# Substitutions in a minibinder against an Actinomycetes FHA domain-containing protein

The target is an FHA domain-containing protein from Actinomycetes.

Target sequence: SFETADDLTTGRFRIRSQAEAQVTDNDQRTRTRSARAVLVVNGTRHPLRAPGLVVGRGTEADLRINDPGISRQHVEFIVNGDDLEVVDLGSTNGMLVNGTKAGRAVLHDGSEVKIGRTTMTVRVDGEA

Starting binder sequence: QPRRYTFAEAVERMREFVAENLRSGRMKSFTEEDMMDMLSPLAYFLEENGGTLSDELLEKILADFL

In silico complex, binder last:
């Protein structure tokens, strides 16, 4: 069973798991609480936290969208401080940013990124 | 000469693509679920392109699965 395999890895496994869990919980809460930007997809808000978010149809994406026109890893939103960008990851269908085809674009509050049949909207808290 | 693929032709090309990549080891397995996952974008892009696909587009669709 799974527990038997964990026992074979000795006590090192337990210590690693504890440290990772604590760091992850603390970092997760801190980063989530500090996020100023969200990506609105199909009415649902998804935090845009550093270093970013990969959007695609596949299980390897951070945000999965069930849209057959979307590649398995389609675009990556990149968050660097207050700077937001989106990059096309070599997708089949490309992306439109505010209606214009782009391989990479800087994003602002209200920016719209369309991939396949799905439109994603950037919202930045505290923007007028 | 650019070739255009109907759905049936695209599915046949998909079968060849899968066989090639299973043989080379780039694909580990090919299940019924994998087949349905590959067929969905084929149908989508055929509809978007008036019932046929260019060779270039078809190959991009298939490569996405790797």
């Amino acid at each position: 069973s799974f527990e038997t395999a964990d026992d074979l890895t000795t006590g090192r496994f337990r210590i690693r798991s504890q440290a990772e869990a604590q760091v992850t919980d603390n970092d997760q809460r801190t980063r989530t609480r500090s996020a100023r930007a969200v990506l609105v997809v199909n009415g649902t808000r998804h935090p845009l936290r550093a270093p970013g978010l990969v959007v695609g149809r596949g299980t390897e994406a951070d945000l999965r969208i069930n849209d057959p026109g979307i590649s398995r890893q389609h675009v990556e939103f990149i968050v660097n401080g207050d700077d937001l960008e989106v990059v096309d990851l070599g997708s089949t269908n490309g992306m439109l940013v505010n209606g214009t085809k782009a391989g990479r674009a800087v994003l602002h509050d209200g920016s719209e990124v369309k991939i396949g049949r799905t439109t994603m909207t950037v919202r930045v808290d505290g923007e007028a | 000469q650019p070739r255009r693929y109907t759905f049936a032709e695209a599915v046949e090309r998909m079968r060849e693509f899968v066989a090639e990549n299973l043989r080379s080891g780039r694909m580990k397995s090919f299940t019924e679920e994998d087949m349905m996952d590959m067929l969905s974008p084929l149908a989508y892009f055929l509809e978007e392109n008036g019932g046929t696909l260019s060779d270039e587009l078809l190959e991009k669709i298939l490569a996405d699965f790797l």

All structures and binding outcomes described here are computational predictions, and none comes from an experiment.

## P41->V

The substitution P41->V, in helix 2 of the binder, ranks higher than the starting design. Proline only grazes target R57 and P68, whereas valine packs against P68, and binder E47 gains a salt bridge with target R117. A compact hydrophobic side chain probably suits the ring of P68, and removing proline may also steady the helix. This mutant becomes the running best.

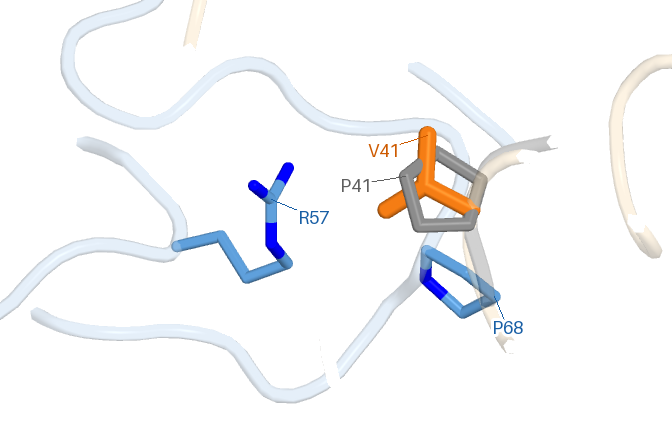
P41->V beside target R57 and P68, with the old side chain in gray, the new one in orange and target residues in blue. Here and below, any dashes link polar atoms that lie close in one sampled model; a bond that most other predictions lack is treated as absent in the text.

## F45->V

With F45->V in helix 2, the design is far less likely to bind, by the model. Phenylalanine rests against target T92 and N93, while valine keeps only a faint contact with N93. The short, nonpolar side chain appears to give up this loop without offering another interaction in return. The binder keeps F45.

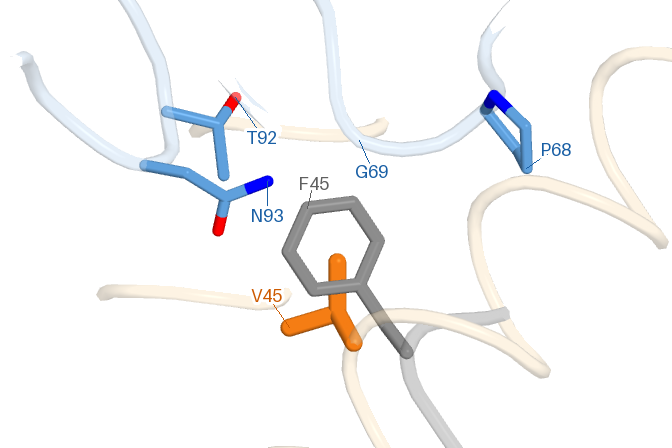
F45->V with target P68, G69, T92 and N93.

## F65->Q

F65->Q, in helix 3, ranks higher than the running best. Phenylalanine makes marginal contact with target R57 and R72, and glutamine with R72 alone. Binder D37 also loses its salt bridge to R72, so the contacts do not explain the gain. Glutamine may simply be better accommodated at this polar edge. The running best now carries P41->V and F65->Q.

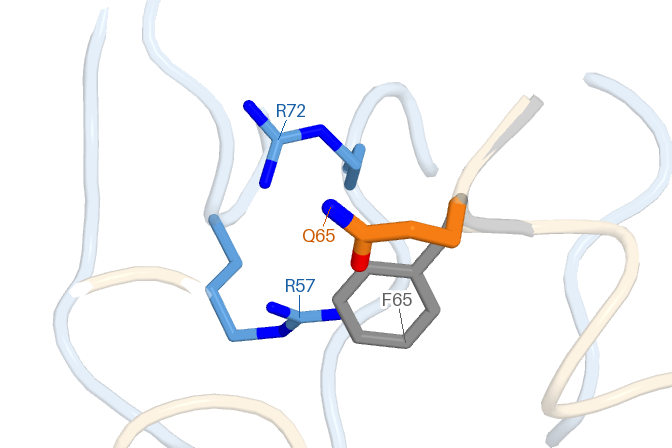
F65->Q near target R57 and R72.

## I61->V

The helix 3 mutant I61->V ranks far lower than the running best and is dropped. Both side chains only brush target T92, but binder D64 stops packing against target R72. Since valine is just one carbon smaller, the large effect suggests that I61 helps position the binder's helices.

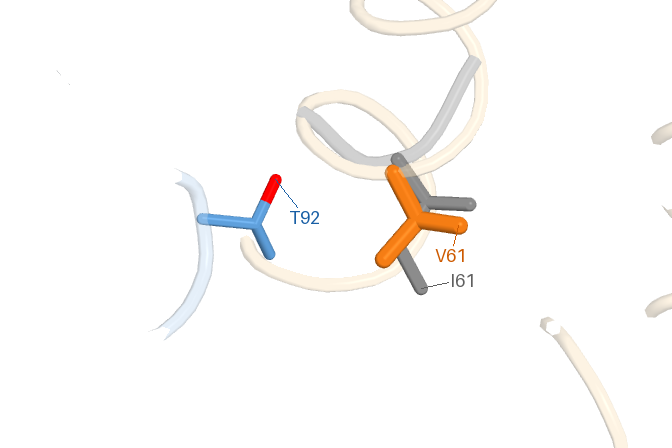
I61->V next to target T92.

## Q65->N

Shortening the helix 3 amide side chain through Q65->N makes predicted binding much less likely. Glutamine lightly touches target R72, whereas asparagine hydrogen-bonds to target R57. The neighboring binder residue D64 gains a hydrogen bond to target T92, but loses its salt bridge with R57, its packing against target S71 and its hydrogen bond to the R72 backbone. The new bonds seem a poor exchange for those D64 contacts, and Q65 stays.

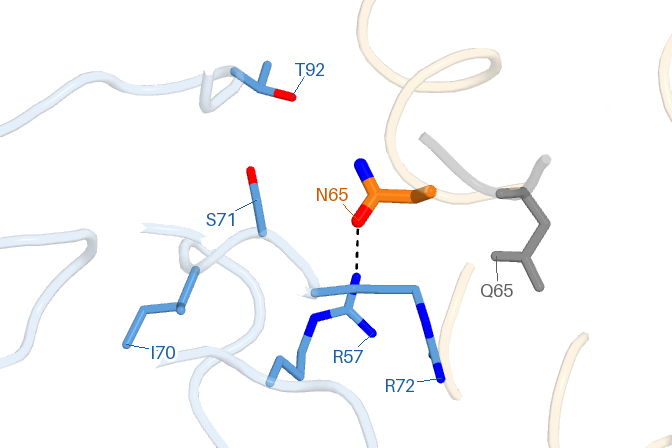
Q65->N, with the old binder overlaid on the new pose, among target R57, I70, S71, R72 and T92.

## F45->N

F45->N in helix 2 ranks about level with the running best. Aromatic packing against target T92 and N93 gives way to a hydrogen bond with N93. Taken with the valine result, this suggests that the position needs to engage the loop, and that either a broad ring or a polar amide can do so. With no clear gain, F45 is retained.

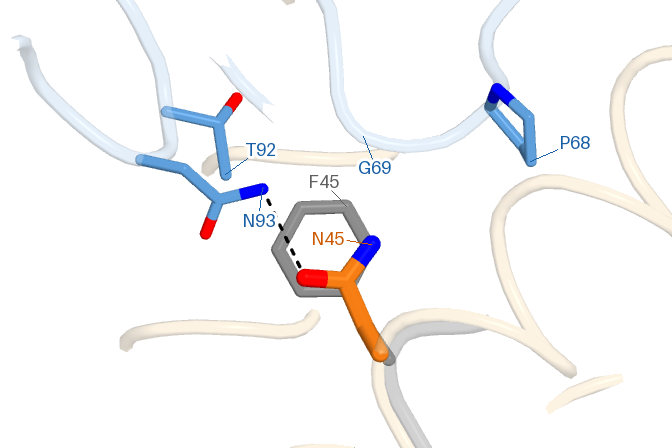
F45->N alongside target P68, G69, T92 and N93.

## V41->A

The design ranks much lower with V41->A in helix 2. In the running best, valine packs against both target R57 and P68, which alanine scarcely reaches. Binder K60 also loses its packing against target T92, although binder D37 regains the salt bridge with target R72. A methyl group is probably too small to fill this space, and V41 is kept.

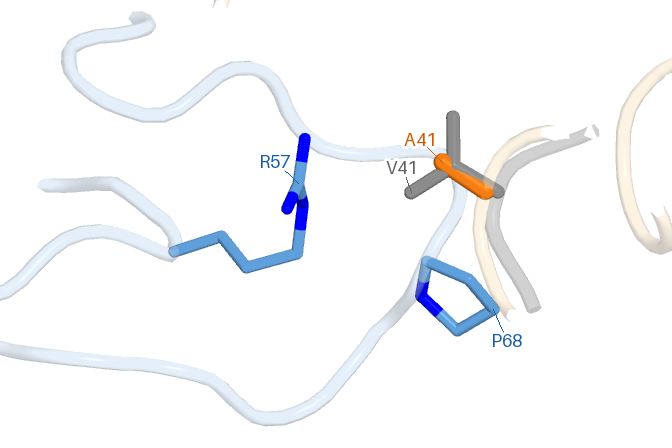
V41->A beside target R57 and P68.

## Q65->Y

Q65->Y returns an aromatic ring to this helix 3 position and ranks lower than the running best. Where glutamine only skims target R72, tyrosine packs against it and hydrogen-bonds to target R57. These added contacts do not account for the decline, though the result agrees with the earlier preference for glutamine over phenylalanine. The substitution is not carried forward.

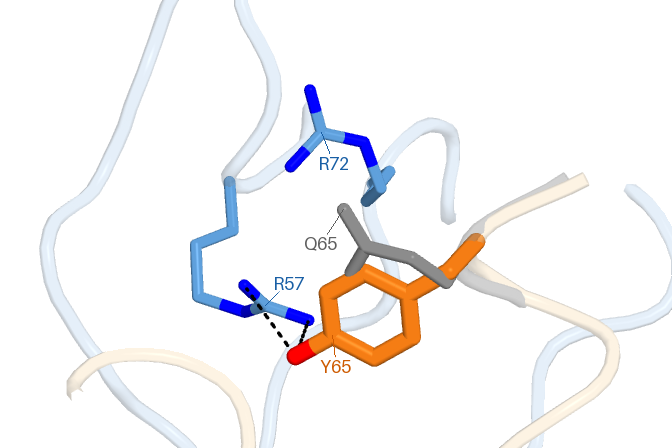
Q65->Y with target R57 and R72.

## D37->L

By the model, the helix 2 mutant D37->L is far less likely to bind. Aspartate forms a salt bridge with target R57, and leucine replaces it with nonpolar packing against the same residue. Leucine cannot balance the positive charge of arginine, which probably explains the cost. D37 remains in the binder.

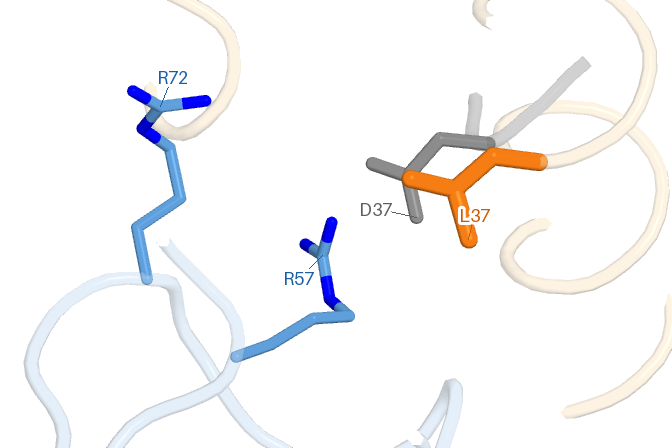
D37->L near target R57 and R72.

## S40->M

S40->M, in helix 2, ranks far lower and is set aside. Serine and methionine each make only slight contact with target P68, so the contacts offer no explanation. One possibility is that a long hydrophobic side chain is poorly accommodated at this edge of the interface.

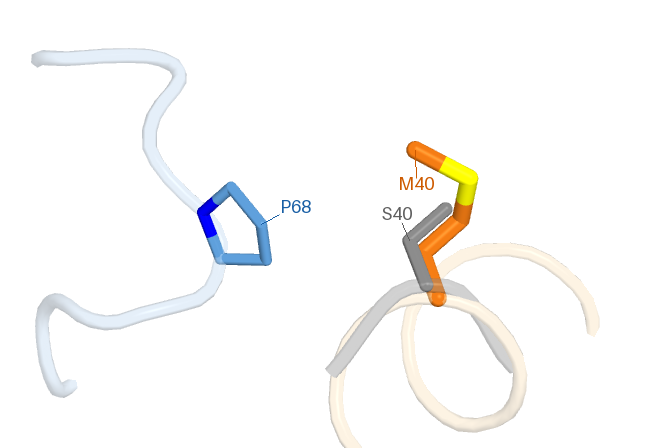
S40->M next to target P68.

## L57->E

Placing a charge in helix 3 with L57->E sharply lowers the predicted likelihood of binding. Binder L57 grazes target T92, while glutamate has no persistent contact with the target. Binder D64 loses its salt bridge with target R57, along with its packing and backbone hydrogen bond at target R72. New hydrogen bonds, from D64 to T92 and from binder Q65 to target R57, apparently do not compensate. Leucine may serve mainly to hold helix 3 in place, and it is retained.

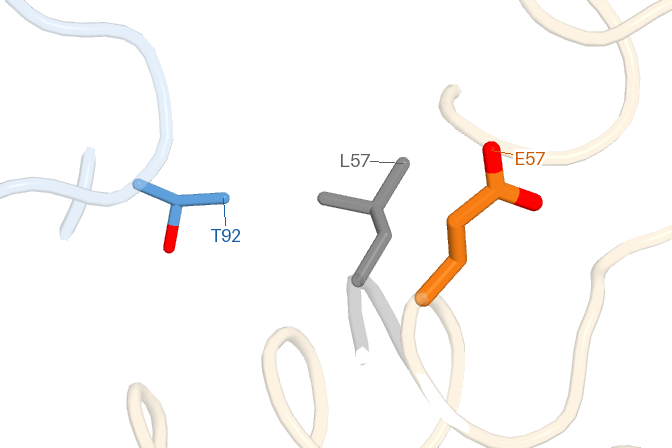
L57->E with target T92.

## I61->E

I61->E in helix 3 ranks far below the running best. Glutamate packs against target T92 and hydrogen-bonds to it, where isoleucine hardly makes contact. As with valine, the cost may arise within the binder, here because a charged group replaces a side chain suited to hydrophobic packing. I61 stays.

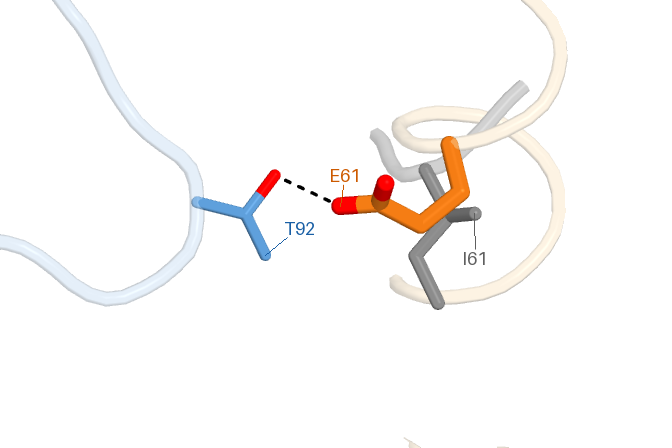
I61->E beside target T92.

## L57->Y

The helix 3 substitution L57->Y gives a much lower rank and is not adopted. Tyrosine packs against target T92, which leucine only brushes. Binder D64 gains a hydrogen bond to T92, and binder Q65 gains one to target R57. However, D64 loses its R57 salt bridge, its packing against target S71 and its hydrogen bond to the backbone of target R72. A similar rearrangement accompanies Q65->N and L57->E, which points to displacement of D64 as a shared cause.

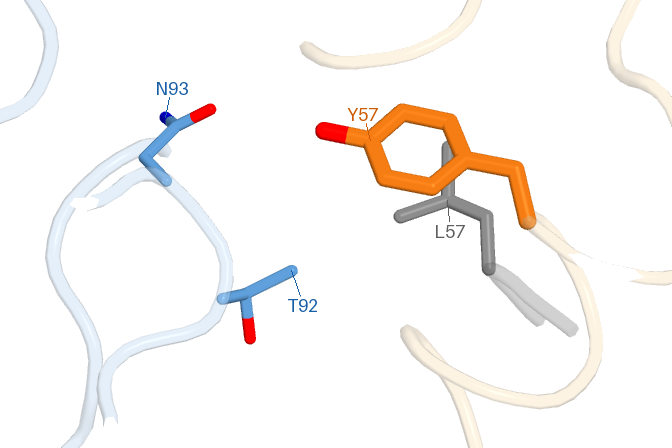
L57->Y near target T92 and N93.

## I61->Y

Binding is predicted to be far less likely with I61->Y in helix 3. Isoleucine lies just within reach of target T92, but the mutant cannot be placed reliably on the target, so its contacts cannot be interpreted. The bulky ring may disturb packing between the binder's helices. The running best is unchanged.

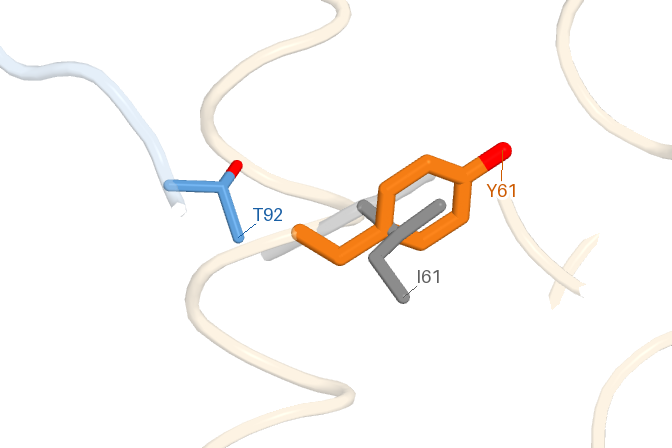
I61->Y with target T92.

## Q65->K

Q65->K, in helix 3, ranks much lower than the running best. Both side chains have only a glancing contact with target R72, which leaves the drop unexplained. A positive charge could be unfavorable near the target's arginines, although charge cannot explain the asparagine and tyrosine results. Glutamine is kept.

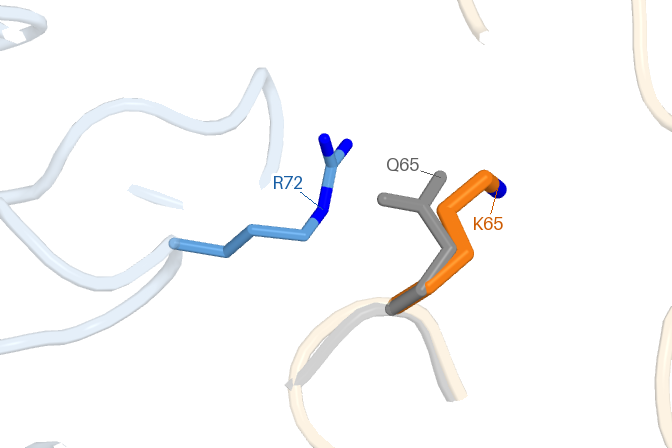
Q65->K next to target R72.

## V41->Y

Enlarging the helix 2 side chain through V41->Y leaves the design far less likely to bind, by the model. Tyrosine preserves valine's packing against target R57 and P68, extends it to target I70 and S71, and hydrogen-bonds to target S71 and T92. Binder D37 also regains its salt bridge with target R72. Nothing in these contacts accounts for the loss, but the ring may crowd a space better sized for valine. V41 remains.

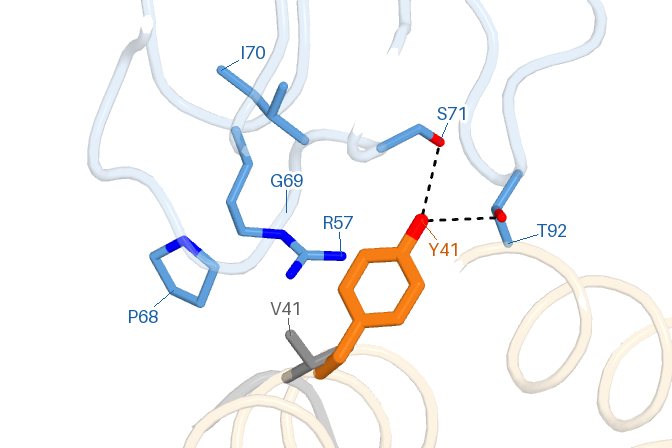
V41->Y among target R57, P68, G69, I70, S71 and T92.

## V41->P

V41->P restores the starting residue in helix 2, now with binder Q65 present, and ranks far lower. Packing against target R57 and P68 fades to slight contact. Binder D37 gains a backbone hydrogen bond with R57 and a salt bridge with target R72, seemingly too little to make up the difference. Valine thus outranks proline with either residue at binder position 65, and it is kept.

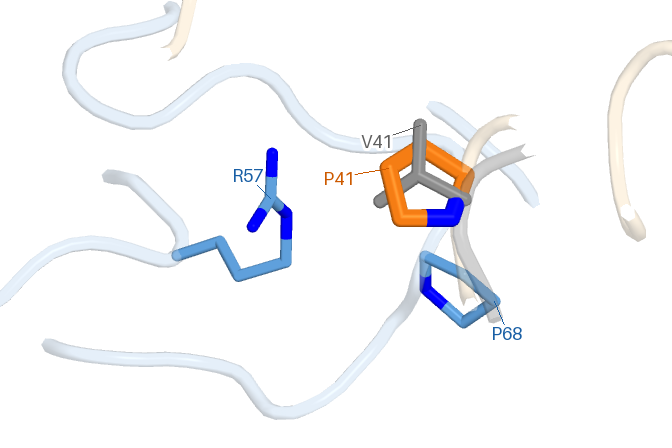
V41->P beside target R57 and P68.

## S40->N

The rank is essentially unchanged by S40->N in helix 2. Like serine, asparagine only skims target P68. Set against the methionine result, this suggests that the position tolerates small polar side chains. The running best keeps S40.

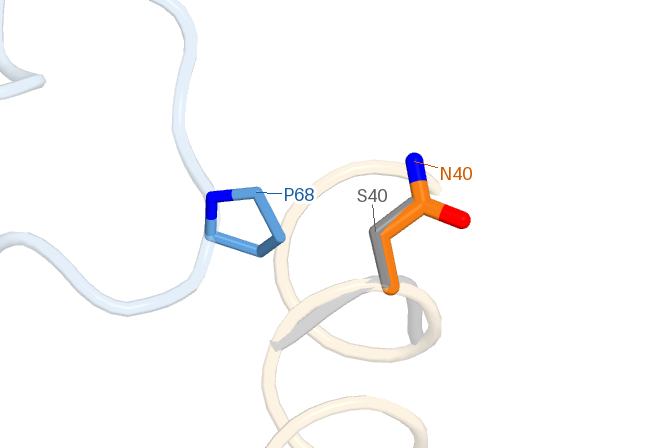
S40->N near target P68.

## D37->P

The helix 2 mutant D37->P ranks far lower and is discarded. The salt bridge with target R57 disappears, proline makes no lasting target contact, and binder D64 no longer packs against target R72. Proline may distort the helix, but the feature shared with D37->L is loss of the negative charge, which is the simpler explanation.

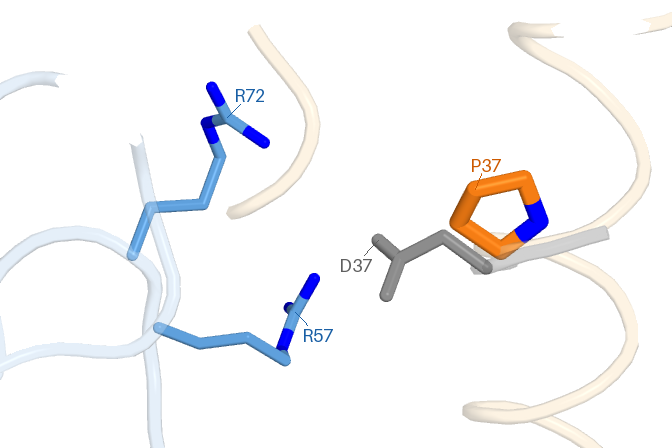
D37->P with target R57 and R72.

## Final design: P41->V and F65->Q

The best design overall carries P41->V and F65->Q. It ranks far higher than the starting design, and its interface is predicted with confidence.

Final binder sequence: QPRRYTFAEAVERMREFVAENLRSGRMKSFTEEDMMDMLSVLAYFLEENGGTLSDELLEKILADQL

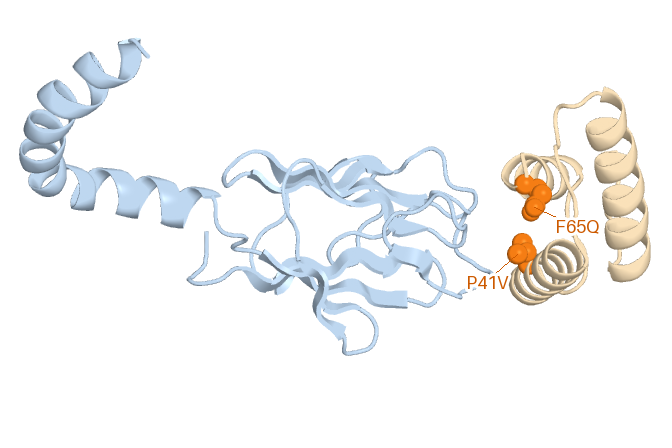
The whole final complex, with the target in pale blue, the binder in pale orange and the side chains from P41->V and F65->Q as orange spheres.

The predictions favor a binder whose helices 2 and 3 meet the target's loops with acidic side chains at the arginines and closely fitted packing nearby. Binder D37 and D64 both form salt bridges with target R57. D64 also packs against target S71 and R72 and hydrogen-bonds to the R72 backbone. D64 itself is never substituted, but every mutant seen to lose any of these contacts ranks far lower.

At binder position 41, the model favors a medium-sized hydrophobic side chain against target R57 and P68, with valine well ahead of alanine, proline and tyrosine. Binder position 45 does best when it engages the target's T92 and N93 loop, through phenylalanine packing or an asparagine hydrogen bond. Binder Y44 lies against target P68, G69 and R117, while binder K60 packs against T92 and hydrogen-bonds to the backbone of target S91. Alternatives at those two positions are untested.

At the binder's margins, the predictions favor glutamine at 65, a small polar residue at 40, and retention of L57 and I61, which probably support the interface from within. They disfavor removing the charge of D37, placing lysine at 65, and pursuing extra hydrogen bonds or aromatic bulk at the expense of the existing fit, especially around D64.